# Substitutions in a nanobody modelled against a DUF4404 family protein

Target sequence (a DUF4404 family protein from Chloroflexota, or possibly one domain of it): MAPEPLKKLQQEIEKTQASNDEQAASMADLRDHIQRAIDEPENAPGLLEALRDSFAQFQADHPQLAAAIQSAVDFLAESGV

Starting nanobody (VHH) sequence: QVQLQESGGGLVQAGGSLRLSCAASGSLSDFNRMGWYRQAPGKEREFVATILSSGSTNYADSVKGRFTISRDNAKNTVYLQMNSLKPEDTAVYYCAVRQFDYGDIFGVTEYWGQGTQVTVSS

Modelled complex:
């Protein structure tokens, strides 16, 4: 079972319609990174990097997604990533 | 302060290739995201390709399979290999890098190059 912050992030990604091609590419990349981190905890640093990278991109247009990204980052940081 | 210098642009026939380079004044290991963007006359700047420090790459649908982003940390340089060029690829190409701020997990600083012209003739 995926950790709650990652599960909520997956749900927010599914609800969000990208405003441009860069956002669409970032959302696809996040989906892949989330799944890889769920499958193998050793992939968590890669997910953390992707989340940090994407946060500013979504903050203005998609505040709910940005908030879910922030919660996932906080979860990973608290877990020692 | 980070300085970026693009090179490799020029005039090329449709179907041809170019390789763009972006040399950074700082170490590439200090940047979390490096990318290429382009702007044609009368259009908004659009995303072309990005590469993260992890090596993860993303491409705009219009360039997938034709363009490849890569980096060489030893040379502090990021590259865009552009194959099978089309007139629609004509634009000014900009290099951009993103660095995470110290002390703010969500803070970023973005640096942009001056741009290099790519013109693809039919």
């Amino acid at each position: 079972m995926a950790p709650e912050p990652l599960k909520k992030l997956q749900q927010e990604i599914e609800k969000t319609q990208a405003s441009n091609d860069e956002q669409a590419a970032s959302m696809a990349d996040l989906r892949d990174h989330i799944q890889r981190a769920i499958d193998e905890p050793e992939n968590a640093p890669g997910l953390l990097e992707a989340l940090r990278d994407s946060f500013a991109q979504f903050q203005a247009d998609h505040p709910q997604l940005a908030a879910a990204i922030q919660s996932a980052v906080d979860f990973l940081a608290e877990s020692g990533v | 302060q980070v300085q970026l210098q693009e090179s490799g642009g020029g005039l090329v026939q449709a179907g041809g290739s170019l390789r763009l380079s972006c040399a950074a004044s700082g170490s590439l290991s200090d940047f979390n995201r490096m990318g290429w963007y382009r702007q044609a006359p009368g259009k908004e700047r659009e995303f072309v390709a990005t590469i993260l420090s992890s090596g993860s790459t993303n491409y705009a649908d219009s360039v997938k399979g034709r363009f490849t982003i890569s980096r060489d940390n030893a040379k502090n340089t990021v590259y865009l290999q552009m194959n099978s060029l089309k007139p629609e690829d004509t634009a000014v190409y900009y290099c951009a890098v993103r660095q995470f701020d110290y002390g703010d997990i969500f803070g970023v600083t973005e640096y942009w190059g001056q741009g290099t012209q790519v013109t693809v003739s039919s």

Residues were numbered sequentially along each chain, without an antibody numbering scheme. All structures and changes in binding were computed from predicted interfaces, and none was measured.

The site was helical and largely acidic. In the starting design, Arg33 of CDR1 formed salt bridges with target Glu22 and Asp53, while framework Tyr37 and Phe47 lay against Glu22. CDR2 reached target Ala25, Asp29, Glu49 and Asp53, and CDR3 extended from Arg52 and Asp53 to Phe55, Gln70 and Val73. Each variant was built from and compared with the current lead, initially the starting design.

## p.Phe100Arg

With p.Phe100Arg, the variant came out far behind in the prediction. The CDR3 phenylalanine had rested against target Arg52 and Asp53, whereas the arginine variant could not be placed reliably. Although arginine might pair with Asp53, it probably fared poorly because it removed an aromatic surface and put positive charge beside Arg52.

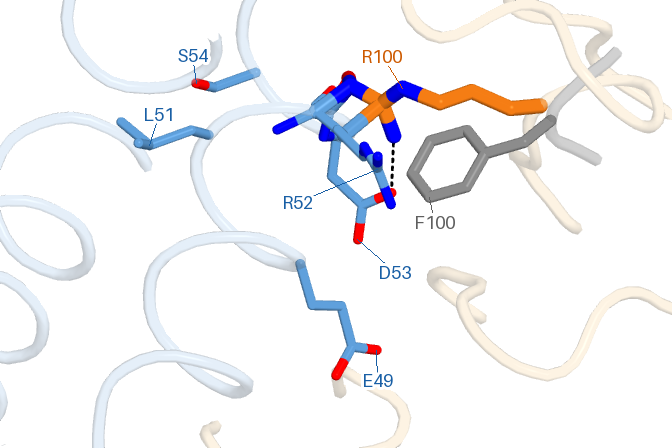
Binder p.Phe100Arg near target Glu49, Arg52 and Asp53, with the old side chain gray, the new one orange and target residues blue. Here and below, any dashes link polar atoms that lie close in one sampled model; the text follows the consensus of the predictions, so the two can differ.

## p.Ile105Thr

The prediction put p.Ile105Thr ahead, making it the current lead. In CDR3, Ile105 had touched target Arg52 and Val73 and made a backbone hydrogen bond to Arg52. Threonine kept the Arg52 interactions but no longer reached Val73, and binder Phe106 gained contact with Arg52. The smaller, more polar side chain may have let the loop settle more closely around that arginine.

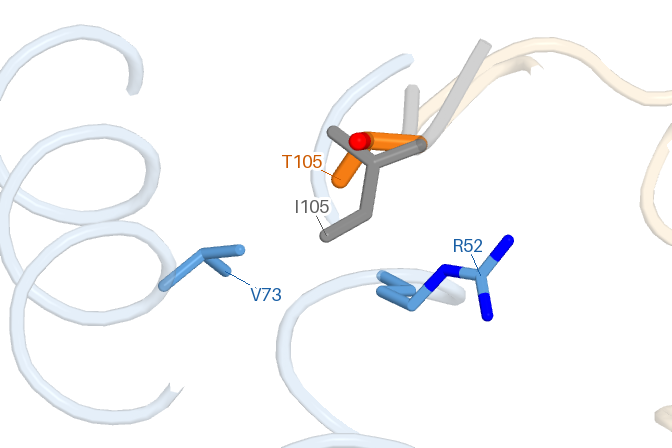
Binder p.Ile105Thr with target Arg52 and Val73.

## p.Arg98Tyr/p.Phe100Leu

The CDR3 pair p.Arg98Tyr/p.Phe100Leu fell well behind in the prediction. Arg98 had formed a salt bridge with target Asp53 and a hydrogen bond to its backbone, while Phe100 lay against Arg52 and Asp53. No dependable binding geometry emerged once the charge and the ring at these respective positions were gone. Either loss could have been responsible.

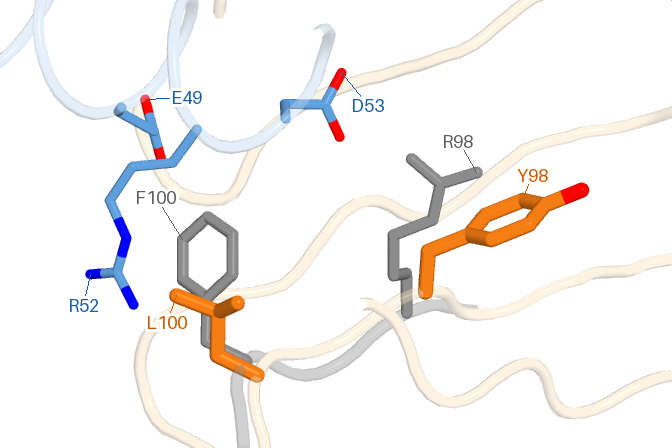
The p.Arg98Tyr/p.Phe100Leu variant laid onto the earlier design's pose, with target Glu49, Arg52 and Asp53.

## p.Ser56Arg

In CDR2, p.Ser56Arg came out behind the current lead. Serine had only grazed target Asp29 and His33; arginine lay against both and formed salt bridges with Asp29 and Asp32. Binder Asn32 also gained a hydrogen bond to target Asp53. However, binder Leu52, Ser53 and Ser54 each lost an interaction with target Glu49, suggesting that accommodating the long side chain cost more than the new charge pairs returned.

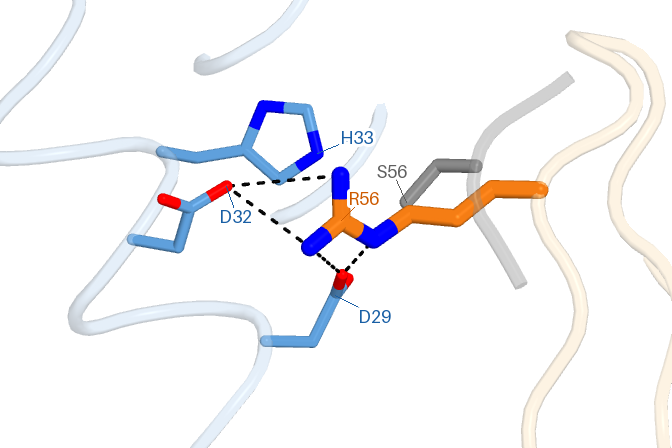
Binder p.Ser56Arg with target Asp29, Asp32 and His33.

## p.Phe100Tyr/p.Asp104Thr

The prediction left p.Phe100Tyr/p.Asp104Thr far behind. Previously, Phe100 had contacted target Arg52 and Asp53, and the backbone of Asp104 had hydrogen-bonded to Arg52. The variant's position on the target was too uncertain to assign new contacts. Both the added hydroxyl and the exchange of an acid for a β-branched residue could have disturbed CDR3, and this comparison did not separate them.

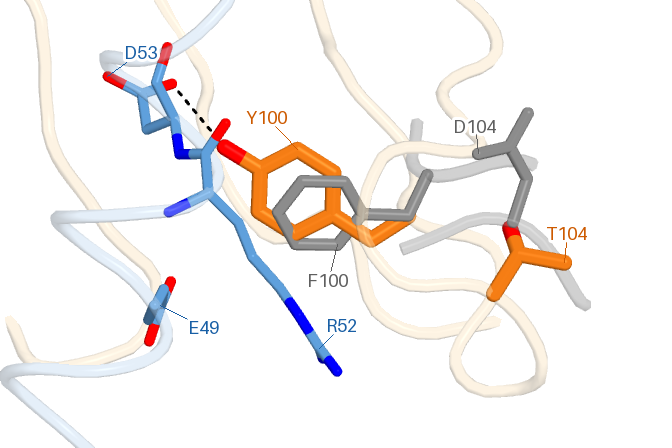
Binder p.Phe100Tyr/p.Asp104Thr near target Glu49, Arg52 and Asp53.

## p.Ser54Asn

The CDR2 substitution p.Ser54Asn trailed the current lead in the prediction. Serine's hydrogen bond to target Glu49 gave way to simple contact, and binder Leu52 also lost touch with Glu49. A new hydrogen bond from binder Asn32 to target Asp53 evidently did not compensate. The short hydroxyl probably met the carboxylate at a better distance and angle than the longer amide could.

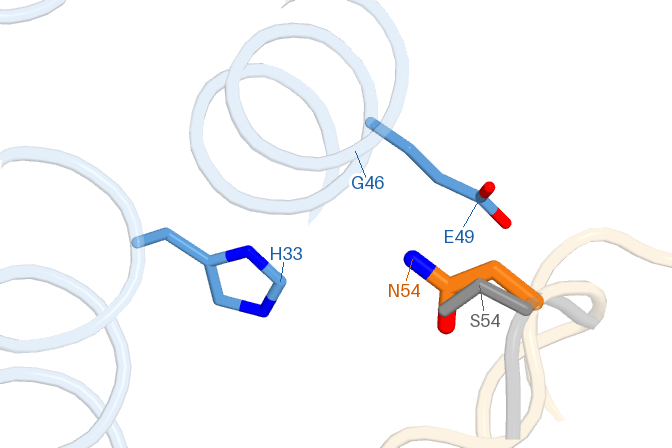
Binder p.Ser54Asn with target His33, Gly46 and Glu49.

## p.Val108Phe

With p.Val108Phe, the design came out ahead and became the current lead. Valine at this CDR3 position had made no consistent target contact, whereas phenylalanine reached Ala56. Binder Leu52 gained contact with target Ala50, and Ser56 a hydrogen bond to target His33. Binder Arg98 lost its salt bridge and hydrogen bond with target Asp53, so covering the small, nonpolar alanine with a ring, along with the accompanying shifts, apparently outweighed those polar interactions.

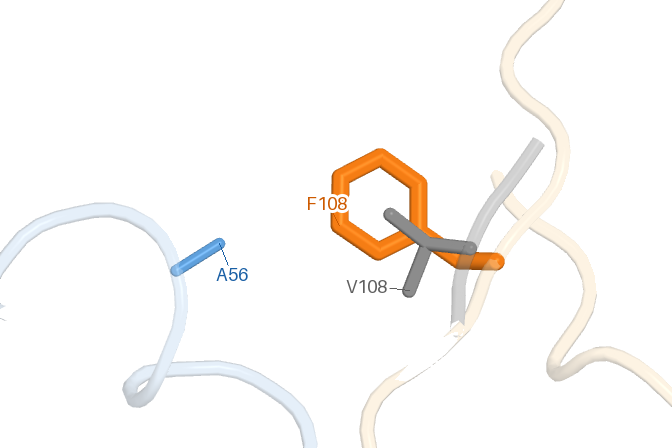
Binder p.Val108Phe with target Ala56.

## p.Asn32Arg/p.Phe106Asp

Predicted binding for p.Asn32Arg/p.Phe106Asp dropped far behind. Asn32 in CDR1 had hydrogen-bonded to target Asp53, and Phe106 in CDR3 had nestled among Arg52, Phe55, Gln70 and Val73. The model found no convincing arrangement for the variant. Burying a carboxylate in that partly hydrophobic patch would be costly, although the bulkier arginine in CDR1 may also have contributed.

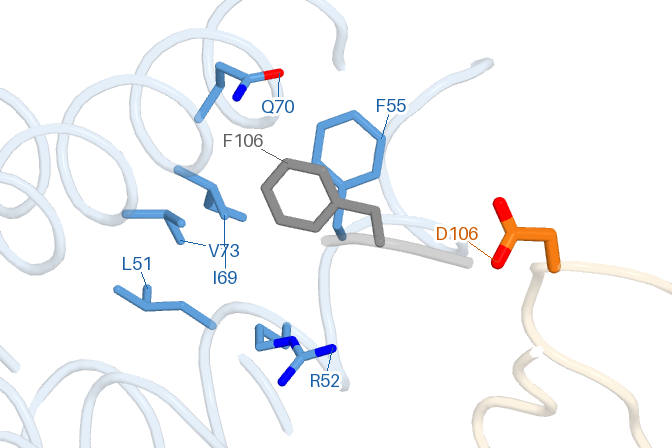
Binder p.Phe106Asp, with the variant laid onto the earlier design's pose, near target Arg52, Phe55, Gln70 and Val73.

## p.Ser56Asn/p.Phe100Tyr

The combination p.Ser56Asn/p.Phe100Tyr moved ahead in the prediction and was carried forward as the current lead. Asn56 retained serine's hydrogen bond to target Asp29 but not that to His33, and Tyr100 stayed against Arg52 while leaving Asp53. Framework Phe47 gained contact with target Asp21; binder Leu52 left Ala50, and Ser53 lost a hydrogen bond to Glu49.

These contacts did not explain the gain, and neither substitution could be credited alone. Tyrosine was nevertheless tolerated here, which cast suspicion on p.Asp104Thr in the earlier pairing, although the background had since changed.

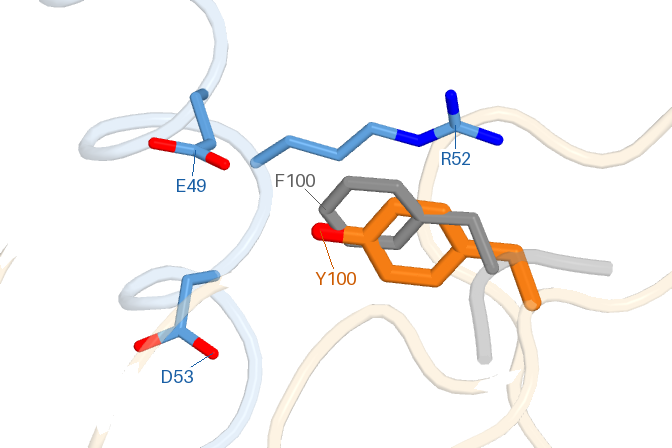
Binder p.Phe100Tyr with target Glu49, Arg52 and Asp53.

## p.Arg33Glu/p.Asn58Leu

The variant p.Arg33Glu/p.Asn58Leu came out far behind. Arg33 had bridged target Glu22 and Asp53, and Asn58 in CDR2 had touched Ala25 and Asp29. The nanobody now adopted a different pose near the target's N terminus. Glu33 hydrogen-bonded to the backbone of Glu4 but faced its like charge, while Leu58 met Glu4, Pro5 and Lys8. Repulsion from the original acidic partners plausibly drove the move, though the charge reversal was not tested alone.

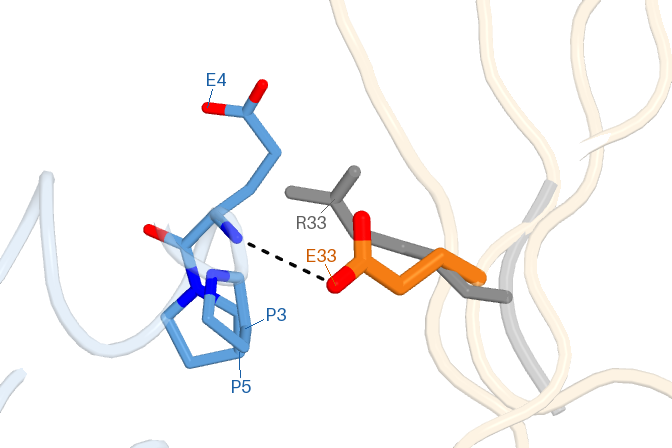
Binder p.Arg33Glu, with the old binder laid onto the new pose, beside target Pro3, Glu4 and Pro5.

## p.Leu52Val/p.Phe106Leu

A wide predicted margin put p.Leu52Val/p.Phe106Leu behind the current lead. Val52 preserved leucine's contacts with target Glu49 and Asp53, while Leu106 kept Arg52, Phe55 and Gln70 but fell short of Val73. Binder Ser53 lost its backbone hydrogen bond to Glu49, although Phe31 reached Glu49 and Arg52, and Tyr100 hydrogen-bonded to Asp53. Either smaller side chain may have left the interface less well filled.

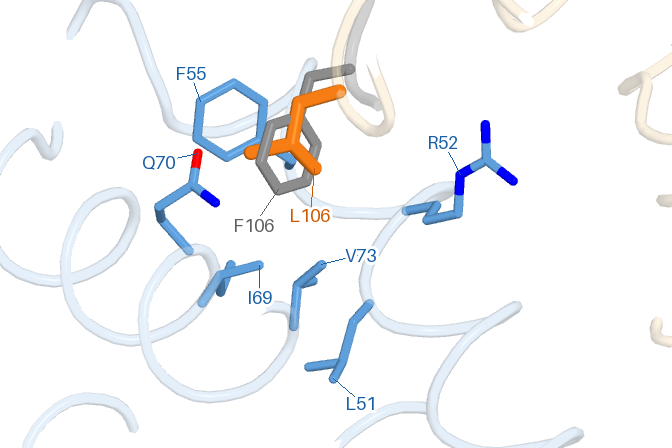
Binder p.Phe106Leu with target Arg52, Phe55, Gln70 and Val73.

## p.Arg33Leu/p.Thr105Ile

The prediction placed p.Arg33Leu/p.Thr105Ile far behind. Arg33 had paired with target Glu22 and Asp53, and Thr105 had held Arg52 through contact and a backbone hydrogen bond. No trustworthy complex was obtained for the variant. Since isoleucine had been compatible with the starting pose, removing the positive charge between the target's acids was the likelier main cause.

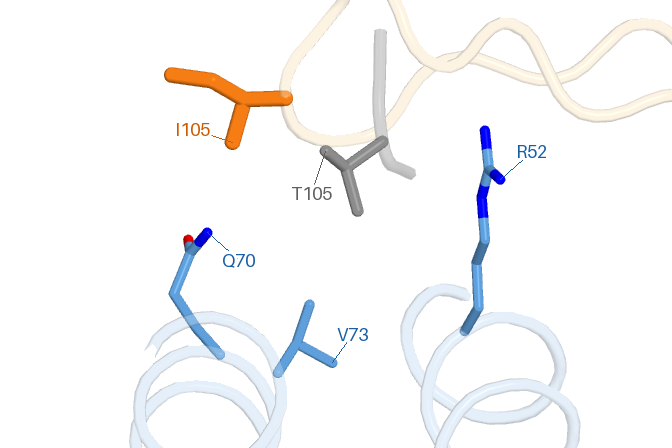
Binder p.Thr105Ile, with the variant laid onto the earlier design's pose, near target Arg52, Gln70 and Val73.

## p.Asn56His

With p.Asn56His, the design slipped far behind in the prediction. Asparagine had hydrogen-bonded to target Asp29, whereas histidine lay against and hydrogen-bonded to both Asp29 and His33. Binder Ser53 regained a hydrogen bond to Glu49, and Phe47 lost contact with Asp21. The contacts did not account for so large a decline, but the earlier arginine result likewise suggested that bulk was unwelcome here.

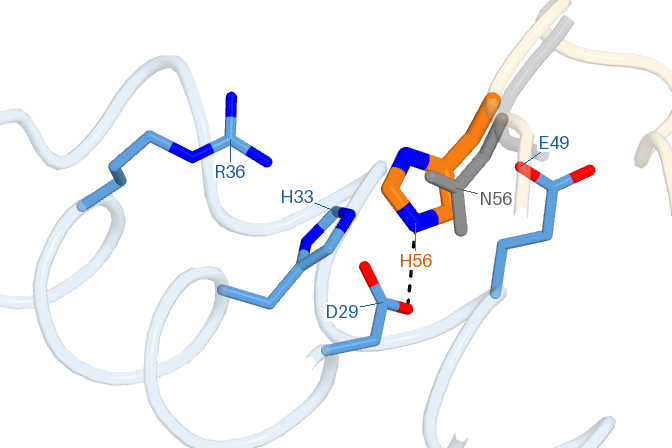
Binder p.Asn56His with target Asp29, His33, Arg36 and Glu49.

## p.Phe108Val

The reversion p.Phe108Val came out far behind the current lead. Contact with target Ala56 disappeared with the ring, and binder Ser53 lost its backbone hydrogen bond to Glu49. Binder Arg98 recovered its hydrogen bond to the backbone of Asp53, but not the salt bridge. Together with the forward substitution, this supported a need for a side chain large enough to reach Ala56.

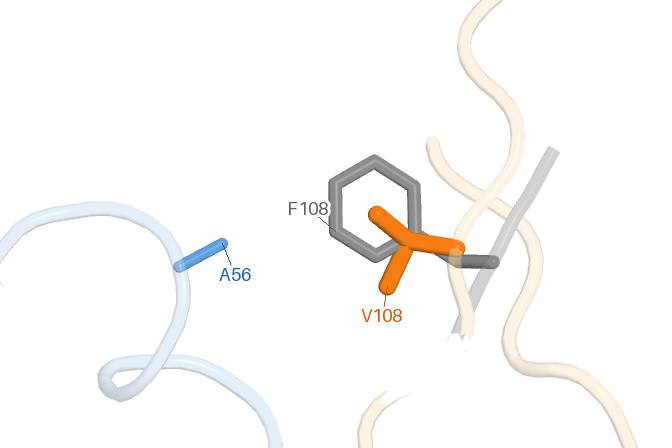
Binder p.Phe108Val with target Ala56.

## p.Leu52Tyr

Predicted binding for p.Leu52Tyr lagged far behind. Leucine in CDR2 had fitted against target Glu49 and Asp53, but the tyrosine variant could not be positioned with any certainty. The larger, rigid ring probably crowded this part of the helix and disrupted the neighboring serines' approach to Glu49.

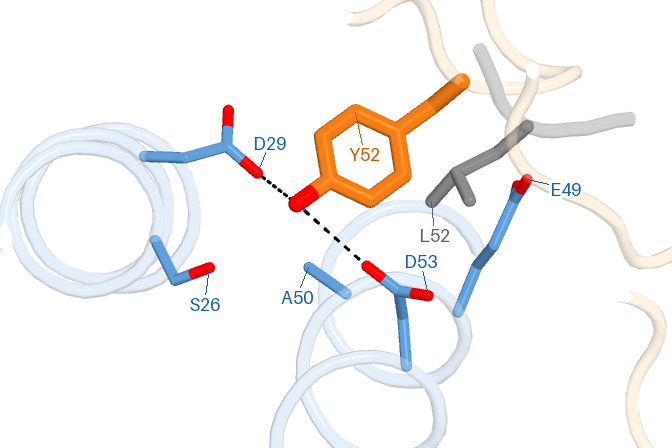
Binder p.Leu52Tyr with target Asp29, Glu49, Ala50 and Asp53.

## p.Phe106Gly

The prediction put p.Phe106Gly a long way behind. Phenylalanine had contacted target Arg52, Phe55, Gln70 and Val73, whereas glycine merely brushed Phe55 and Ala56. Binder Thr105 also lost its hold on Arg52. In return, binder Ser53 and Tyr100 gained hydrogen bonds to Glu49 and Asp53, respectively, and framework Glu46 moved away from the like-charged Asp21. These compensations appeared insufficient, implying that the ring both filled the patch and steadied CDR3.

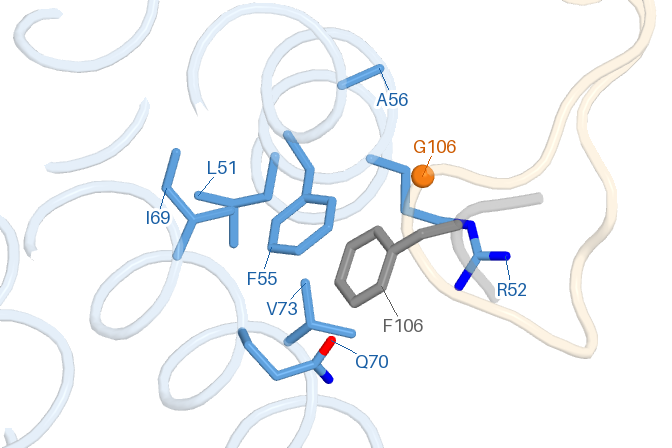
Binder p.Phe106Gly with target Arg52, Phe55, Ala56, Gln70 and Val73.

## Final design and what the predictions favored

The best design overall carried p.Ser56Asn/p.Phe100Tyr/p.Ile105Thr/p.Val108Phe. It came out far ahead of the starting design in the prediction, and its interface was modelled with confidence.

Final sequence: QVQLQESGGGLVQAGGSLRLSCAASGSLSDFNRMGWYRQAPGKEREFVATILSSGNTNYADSVKGRFTISRDNAKNTVYLQMNSLKPEDTAVYYCAVRQYDYGDTFGFTEYWGQGTQVTVSS

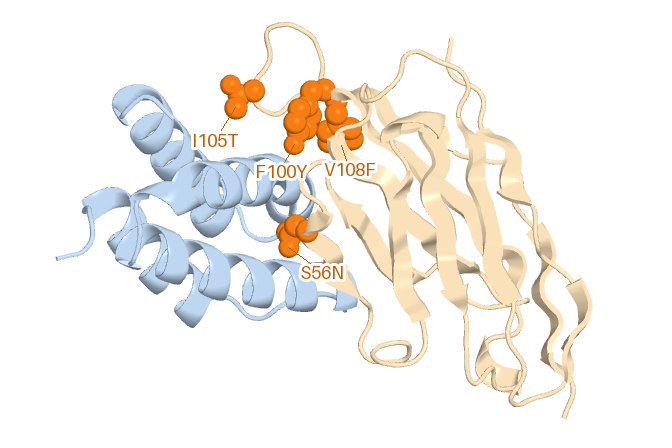
The whole final complex, with the target pale blue, the binder pale orange and side chains differing from the start as orange spheres.

In CDR3, the predictions favored aromatic residues: Phe106 against target Phe55, Gln70 and Val73, Phe108 over Ala56, and tyrosine or phenylalanine at position 100 beside Arg52. A compact threonine at position 105 was preferred to isoleucine, with its backbone and that of Asp104 hydrogen-bonding to Arg52.

On the acidic surface, they favored retaining binder Arg33 between target Glu22 and Asp53, alongside the unvaried framework Tyr37 and Phe47. CDR2 did best with a medium-sized leucine at position 52, serines at positions 53 and 54 facing Glu49, and a small polar residue at position 56 facing Asp29. The changes to avoid, according to the predictions, were added bulk at binder positions 52, 54 and 56, loss of the CDR3 rings and, on evidence from paired substitutions only, removal of the positive charge at position 33.